Scientist: An arginine on one strand of the target meets two helices of a 63-residue minibinder, drawing aromatic rings from one and acidic groups from the other. The target is the bacterial UPF0235 protein SmB9_25030.

Its sequence is: MDTALAALVSTGDTLAVRVTPKARGGERIVVEDTPEGPRARVWVSAPPEDGKANAAVCRLVAKALGLPKSAVSVARGDTSREKLLHIAR

The starting binder is: NMFLRRLKRIVWRYYVRASIRHGRARRQGASRRRVERLAALRAFLSDMLDIIEFLMRIYRALQ

The two are predicted to dock like this:
């Protein structure tokens, strides 16, 4: 359970993320503050093609929140590094 | 097209903000009117993004 990430989404069901595909330094999530509010930076080893990075992002976020993989989906930004995720719980 | 990309970034920021506010309103039990207004704003911004993305595709096809 990632407590910073869980706190970020505790009051809602939507998470803004910035994704780095093909990350060599391991998969991880870092919560950061921005002028538009808090968001998560997500590093995944998967390539960006064919929805692979999107699937990896959803899997990693679900794992960090202690949720089933199906609970996290990409609401918008499928082909962008900037994505909006929906969290069903 | 540099103009369309800049416009997309601006509209994206508003779309994210509206989406987060909408999700919070639903989870915190805000009034039906407030939830519906945020949903309408989010939907409008989503439609704007669809239009911008469509125009970007047409522009690329004409190049």
């Amino acid at each position: 359970m990632d407590t910073a990430l869980a706190a970020l989404v505790s009051t809602g069901d939507t998470l803004a993320v910035r994704v780095t595909p093909k990350a060599r330094g391991g998969e991880r999530i870092v919560v950061e503050d921005t002028p538009e509010g808090p968001r998560a930076r997500v590093w995944v080893s998967a390539p960006p093609e064919d929805g692979k990075a999107n699937a990896a992002v959803c899997r990693l976020v679900a794992k960090a929140l202690g949720l089933p993989k199906s609970a996290v989906s990409v609401a918008r930004g499928d082909t962008s590094r900037e994505k909006l995720l929906h969290i069903a719980r | 097209n540099m103009f369309l990309r800049r416009l997309k970034r601006i509209v994206w920021r508003y779309y994210v903000r509206a989406s987060i506010r909408h999700g919070r309103a639903r989870r915190q039990g805000a009034s039906r009117r407030r939830v519906e207004r945020l949903a309408a704003l989010r939907a409008f911004l989503s439609d704007m993004l669809d239009i911008i993305e469509f125009l970007m595709r047409i522009y690329r096809a004409l190049q």

Colleague: The structures and binding outcomes here are all computed, not measured. That arginine is the target's Arg76. From the binder's second helix, Asp50 and Glu53 form salt bridges with it, Ser46 hydrogen-bonds to it and Leu49 rests against it. The first helix runs from there across target Leu84 to the target loop spanning Ser10 to Asp13. Each mutant is made from the current lead, initially this binder, and replaces it only if predicted to bind better.

Scientist: True or false: Q28N/D50W would favor binding.

Colleague: False; predicted binding is far worse. Binder Gln28 only grazes target Thr11, whereas Asp50 pairs with target Arg76. The mutant has no reliable pose, so its contacts are unknown, but trading a complementary charge for a bulky ring is a plausible cause.

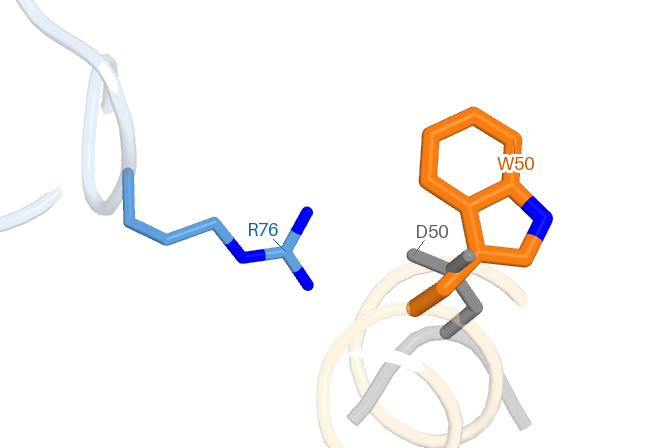
D50W is shown by target Arg76, with the old side chain gray, the new one orange and the target blue. The close-ups each come from a single predicted structure, whose polar contacts are dashed; only those that persist from model to model count as bonds in the text.

Scientist: How does I20Q/S46Y look for binding?

Colleague: Poor; predicted binding deteriorates sharply, with no dependable pose. Binder Ile20 brushes target Thr14, and Ser46 bonds to target Arg76. Tyrosine keeps a hydroxyl but holds it much farther out, perhaps too far for that bond.

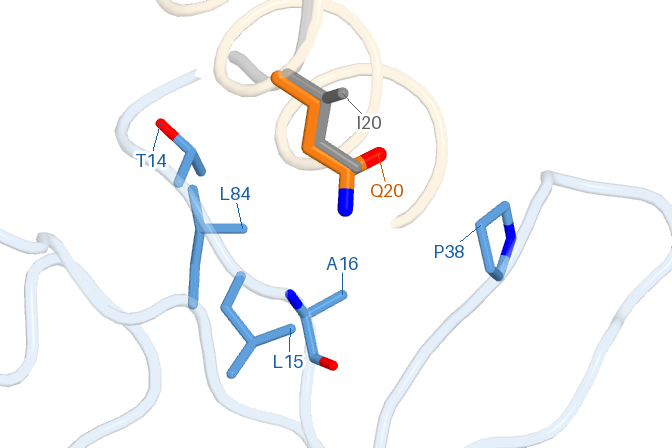
I20Q is overlaid on the lead's pose near target Thr14, Ala16 and Leu84.

Scientist: Is R26M/R42Q harmful or helpful to the complex?

Colleague: Very harmful, as modelled, leaving the binder's placement uncertain. Methionine cannot reproduce the salt bridge from binder Arg26 to target Asp13. That may matter more than changing Arg42, which only skims target Ala75, though the effects aren't separated.

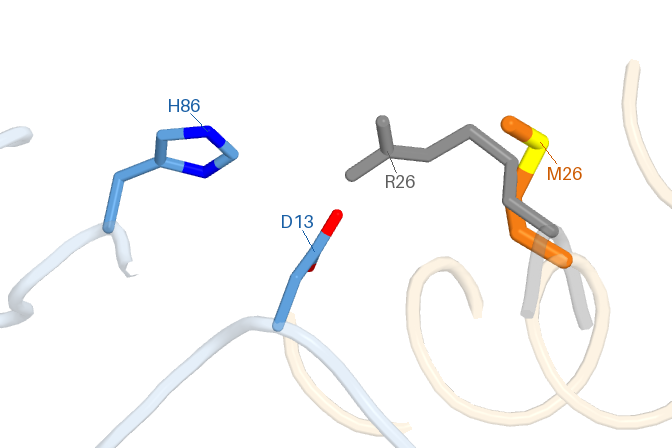
R26M is overlaid on the lead's pose near target Asp13 and His86.

Scientist: Is complex formation favored or disfavored by R24T/S46F?

Colleague: Strongly disfavored in the prediction, and no clear pose emerges. Binder Arg24 lies against target Thr11 and hydrogen-bonds to it. Threonine may be too short to do that, while phenylalanine has nothing to replace serine's hydrogen bond to target Arg76.

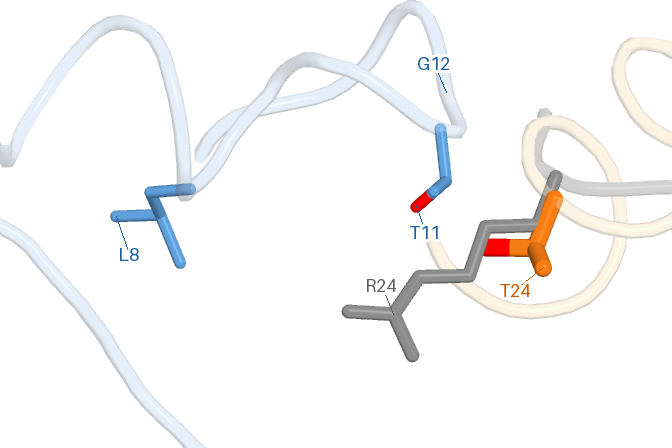
R24T is overlaid on the lead's pose near target Thr11 and Gly12.

Scientist: Is R42V/S46Y neutral as far as binding goes?

Colleague: No, it's predicted to be highly detrimental, without a trustworthy pose. Valine replaces an arginine that hardly reaches target Ala75. Tyrosine at binder position 46 has now fared badly with different partners, suggesting that a ring there fits poorly beside target Arg76.

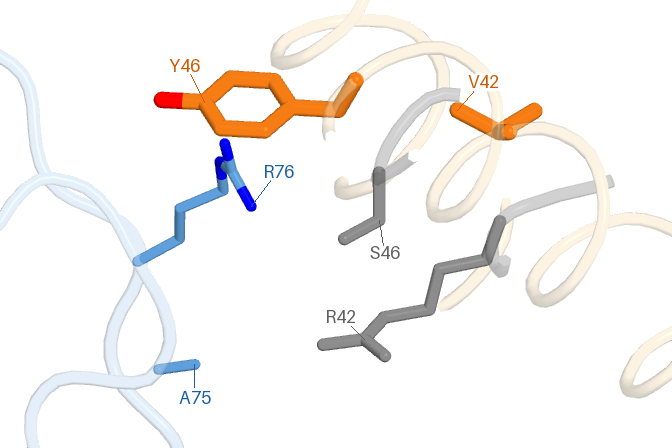
R42V/S46Y is overlaid on the lead's pose near target Ala75 and Arg76.

Scientist: True or false: R24Q/R27P would favor binding.

Colleague: False; it is expected to disfavor binding heavily, and the new contacts are unresolved. Binder Arg24 bonds to target Thr11, and Arg27 to the backbone of target Ser10 and Gly12. Proline cannot donate those hydrogen bonds and may also distort the first helix.

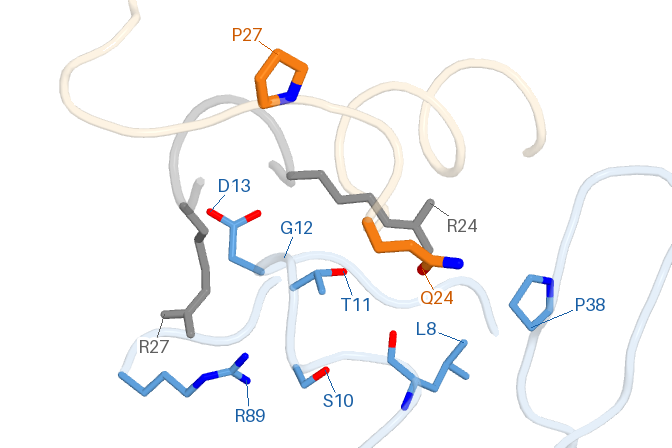
R24Q/R27P is overlaid on the lead's pose near target Ser10, Thr11, Gly12 and Asp13.

Scientist: How does R13W/Y15F look?

Colleague: Promising: predicted binding improves, and this becomes the current lead. Binder Arg13 scarcely meets target Glu36, whereas tryptophan's broad ring settles against it. Phe15 keeps tyrosine's packing with target Arg76 and Leu84, so the hydroxyl seems dispensable. Binder Arg27 loses its packing with target Thr11. The added tryptophan surface may explain the gain, but neither mutation is isolated.

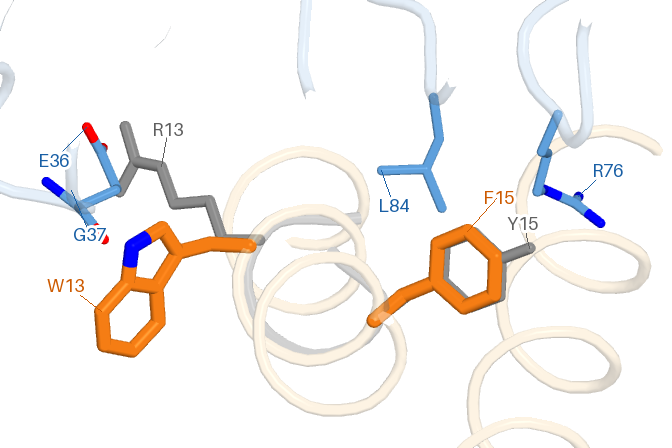
R13W/Y15F is shown with target Glu36, Gly37, Arg76 and Leu84.

Scientist: Does R24H/R27F harm or help the complex?

Colleague: It does great harm to predicted binding, and the pose becomes uncertain. In the current lead, Arg24 bonds to target Thr11 and Arg27 to the backbone of target Gly12. Rigid rings may follow this loop less well than flexible polar chains.

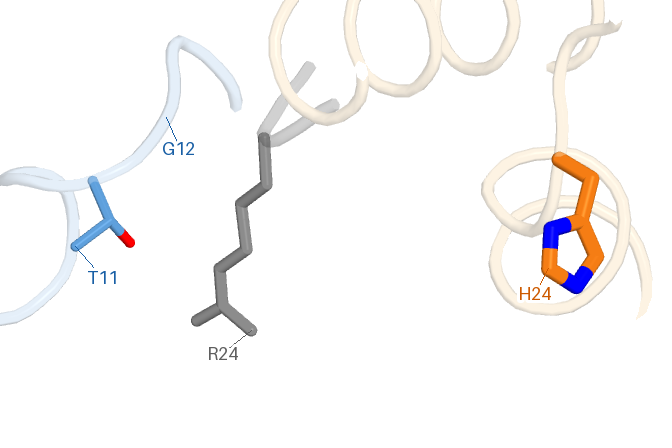
R24H is overlaid on the lead's pose near target Thr11 and Gly12.

Scientist: Does R9L/R42H favor or disfavor complex formation?

Colleague: It strongly disfavors the modelled complex, leaving no convincing pose. The lead's Arg9 forms a salt bridge with target Glu36, which leucine cannot make. Arg42 only brushes target Ala75 and Leu84, so the lost charge pair may be the cause.

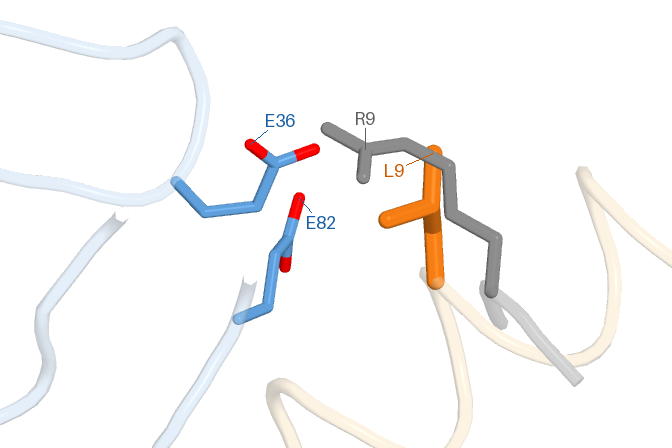
R9L is shown with target Glu36 and Glu82.

Scientist: Is R26H/S46Q a neutral change?

Colleague: No, it's severely detrimental to predicted binding, and the placement is unclear. Histidine, shorter and mostly uncharged, probably cannot sustain binder Arg26's salt bridge with target Asp13. Glutamine may also disturb the bond that Ser46 makes to target Arg76.

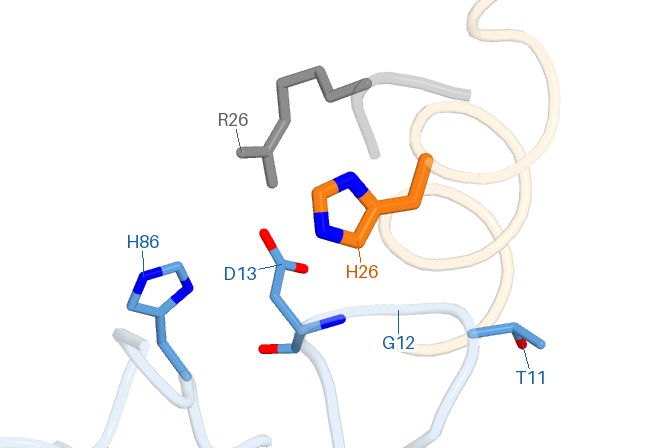
R26H is overlaid on the lead's pose near target Asp13 and His86.

Scientist: True or false: F15Y/R27Y would improve on the current lead.

Colleague: False; predicted binding is weaker. Binder Tyr15 packs against target Arg76 and Leu84, as phenylalanine does. Tyr27 still rests on target Gly12 and Asp13 but loses the Gly12 backbone bond and the contact with target Arg89. Removing a positive charge near Arg89 apparently doesn't compensate.

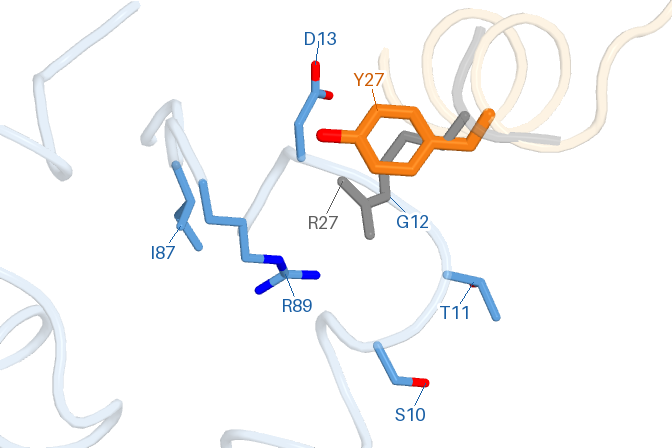
R27Y is shown with target Gly12, Asp13 and Arg89.

Scientist: How does W12H/S19L look for binding?

Colleague: Poor; computed binding is much weaker, with no settled pose. Binder Trp12 spreads across target Arg76, Glu82, Lys83 and Leu84, a patch histidine probably cannot cover. Leucine also adds bulk where Ser19 lightly meets target Thr14 and Leu84.

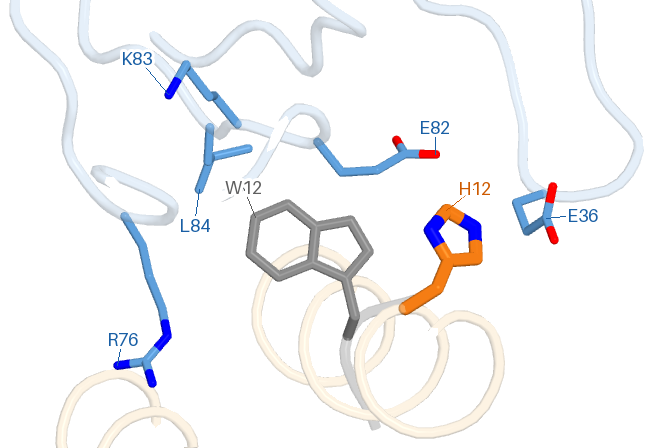
W12H is overlaid on the lead's pose near target Arg76, Glu82, Lys83 and Leu84.

Scientist: Is R24Q/F44R harmful or helpful?

Colleague: Helpful in the prediction, so both mutations join the current lead. Binder Gln24 keeps arginine's packing and hydrogen bond with target Thr11, and position 44 has no consistent target contact before or after. The contacts don't explain the gain, but it suggests that proline was the trouble in R24Q/R27P.

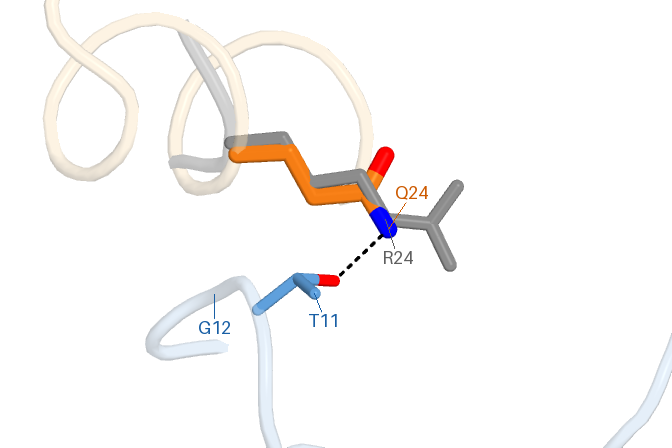
R24Q is shown with target Thr11 and Gly12.

Scientist: Is complex formation favored or disfavored by W12Y/R42I?

Colleague: Heavily disfavored, as modelled, with the new contacts unknown. Tyrosine offers less surface than binder Trp12 lays against target Arg76, Glu82 and Lys83. Isoleucine replaces an arginine that just skims target Ala75 and Leu84, and could contribute too.

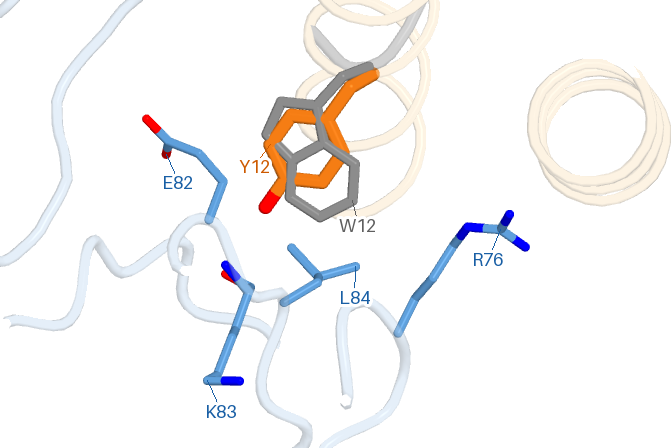
W12Y is overlaid on the lead's pose near target Arg76, Glu82 and Lys83.

Scientist: Is Q28H/S46Q neutral for binding?

Colleague: No, it's predicted to be detrimental. Binder His28 bonds to the backbone of target Thr11, which Gln28 only grazes, but Gln46 loses serine's hydrogen bond and hardly meets target Arg76. The loss seems to outweigh the gain.

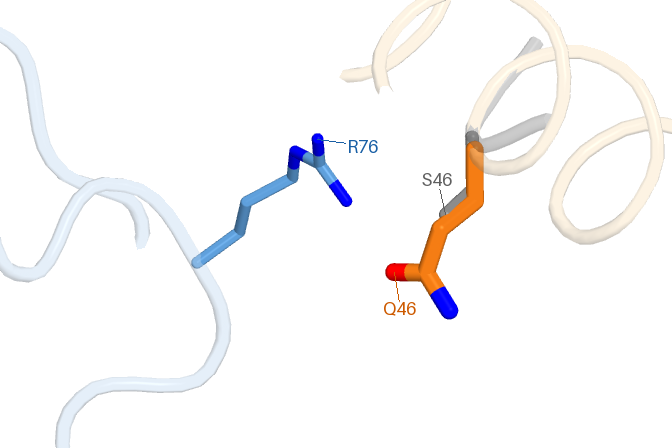
S46Q is shown with target Arg76.

Scientist: True or false: F15G/R42Q would favor binding.

Colleague: False; expected binding falls steeply, and the pose is unreliable. Glycine removes the binder ring lying against target Arg76 and Leu84, and may loosen the helix. Arg42's contacts are faint, yet every mutant altering it has fared badly, so it can't be assumed dispensable.

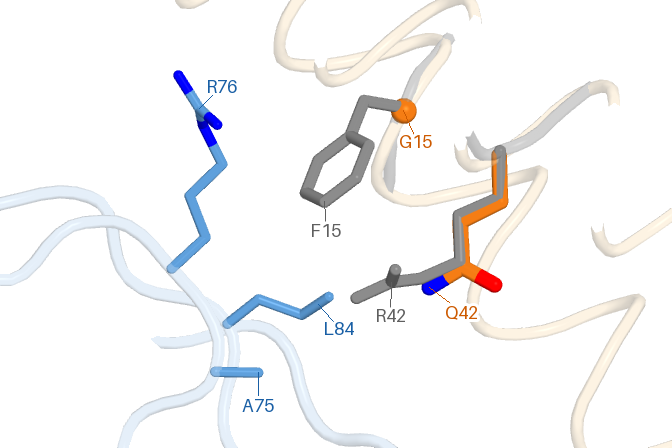
F15G/R42Q is overlaid on the lead's pose near target Ala75, Arg76 and Leu84.

Scientist: How does I20N/S46N look?

Colleague: Promising: predicted binding improves, making this the current lead. Binder Asn46 keeps the hydrogen bond to target Arg76, perhaps because it is shorter than glutamine. Asn20 only brushes target Gly12 and Thr14, giving up isoleucine's packing on Thr14. Elsewhere, binder Trp13 gains contact with target Gly37 and binder Val16 with target Ala16, while binder Arg27 bonds to target Ser10's backbone and leaves Asp13. The binder may be settling slightly differently, though neither mutation can take sole credit.

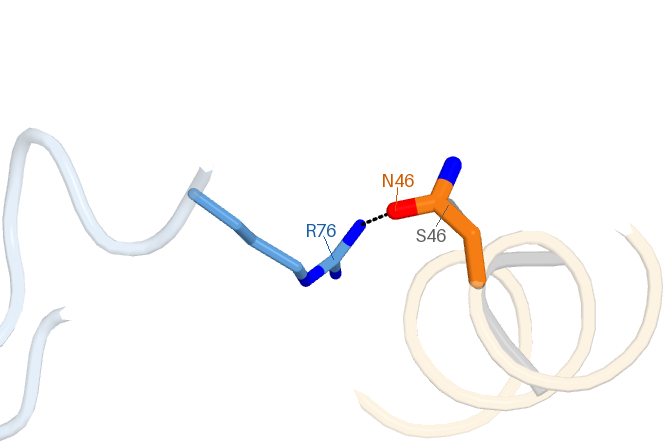
S46N is shown with target Arg76.

Scientist: Does W12Y/S19L harm or help the complex?

Colleague: It harms the modelled complex greatly, leaving no dependable placement. The lead's Trp12 covers target Arg76, Glu82, Lys83 and Leu84 and now hydrogen-bonds to Glu82, a combination tyrosine may not match. Leucine could also crowd target Asp13, Thr14 and Leu84, which Ser19 only grazes.

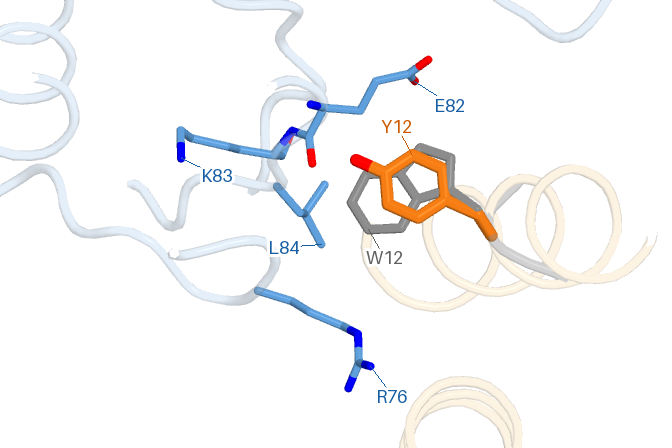
W12Y is overlaid on the lead's pose near target Arg76, Glu82, Lys83 and Leu84.

Scientist: Does G23E/Q24Y favor or disfavor complex formation?

Colleague: It is predicted to disfavor it strongly, with no clear pose. Binder Gly23 lightly meets target Thr11, Gly12 and Asp13, so glutamate would put bulk and negative charge near an aspartate. Tyrosine may also forfeit Gln24's bond to target Thr11.

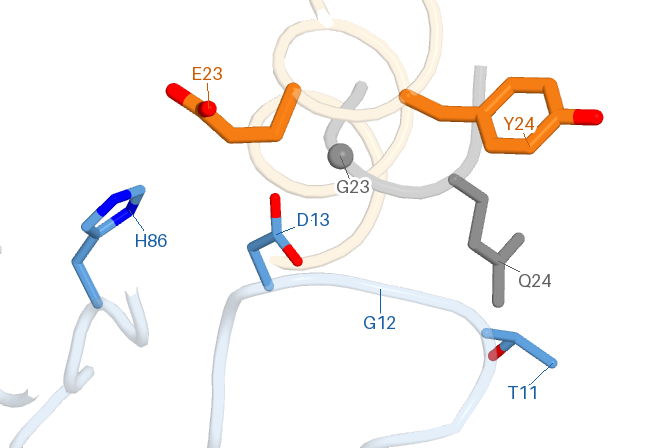
G23E/Q24Y is shown with target Thr11, Gly12, Asp13 and His86.

Scientist: Which design comes out best overall?

Colleague: The one carrying R13W/Y15F/I20N/R24Q/F44R/S46N. It is predicted to bind far better than the starting binder, with a confidently modelled interface.

Its sequence is: NMFLRRLKRIVWWYFVRASNRHGQARRQGASRRRVERLAALRARLNDMLDIIEFLMRIYRALQ

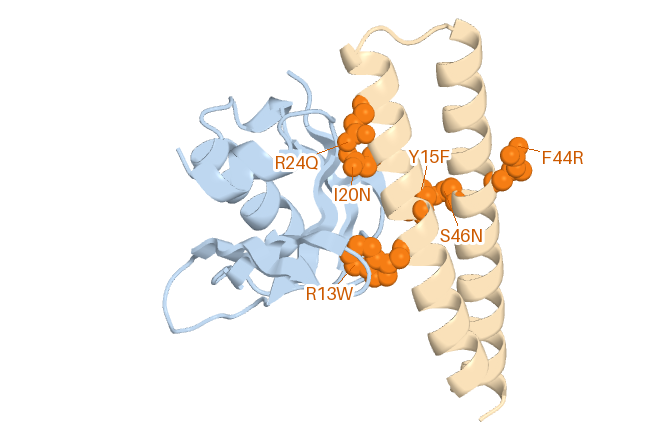
The whole final complex is shown with the target pale blue, the binder pale orange and the mutated side chains as orange spheres.

Scientist: What does this target want from a binder?

Colleague: The predictions favor surrounding target Arg76 with acids at binder positions 50 and 53, leucine at 49 and a small hydrogen-bonding residue, asparagine or serine, at 46. On the first helix, they favor Trp12, Phe15 and Val16 covering the surface around target Leu84, with Arg9 and Trp13 meeting target Glu36. At the target's loop, they favor flexible polar binder side chains: Gln24 for Thr11, Arg26 for Asp13 and Arg27 for the backbone of Ser10 and Gly12.

Because the mutations come in pairs, individual preferences remain inferences. Still, the predictions argue against removing the binder's salt bridges, shrinking its ring at 12 or deleting the one at 15, adding bulk at 19 or 23, putting rings at 24, 27 or 46, and using proline at 27 or glutamine at 46.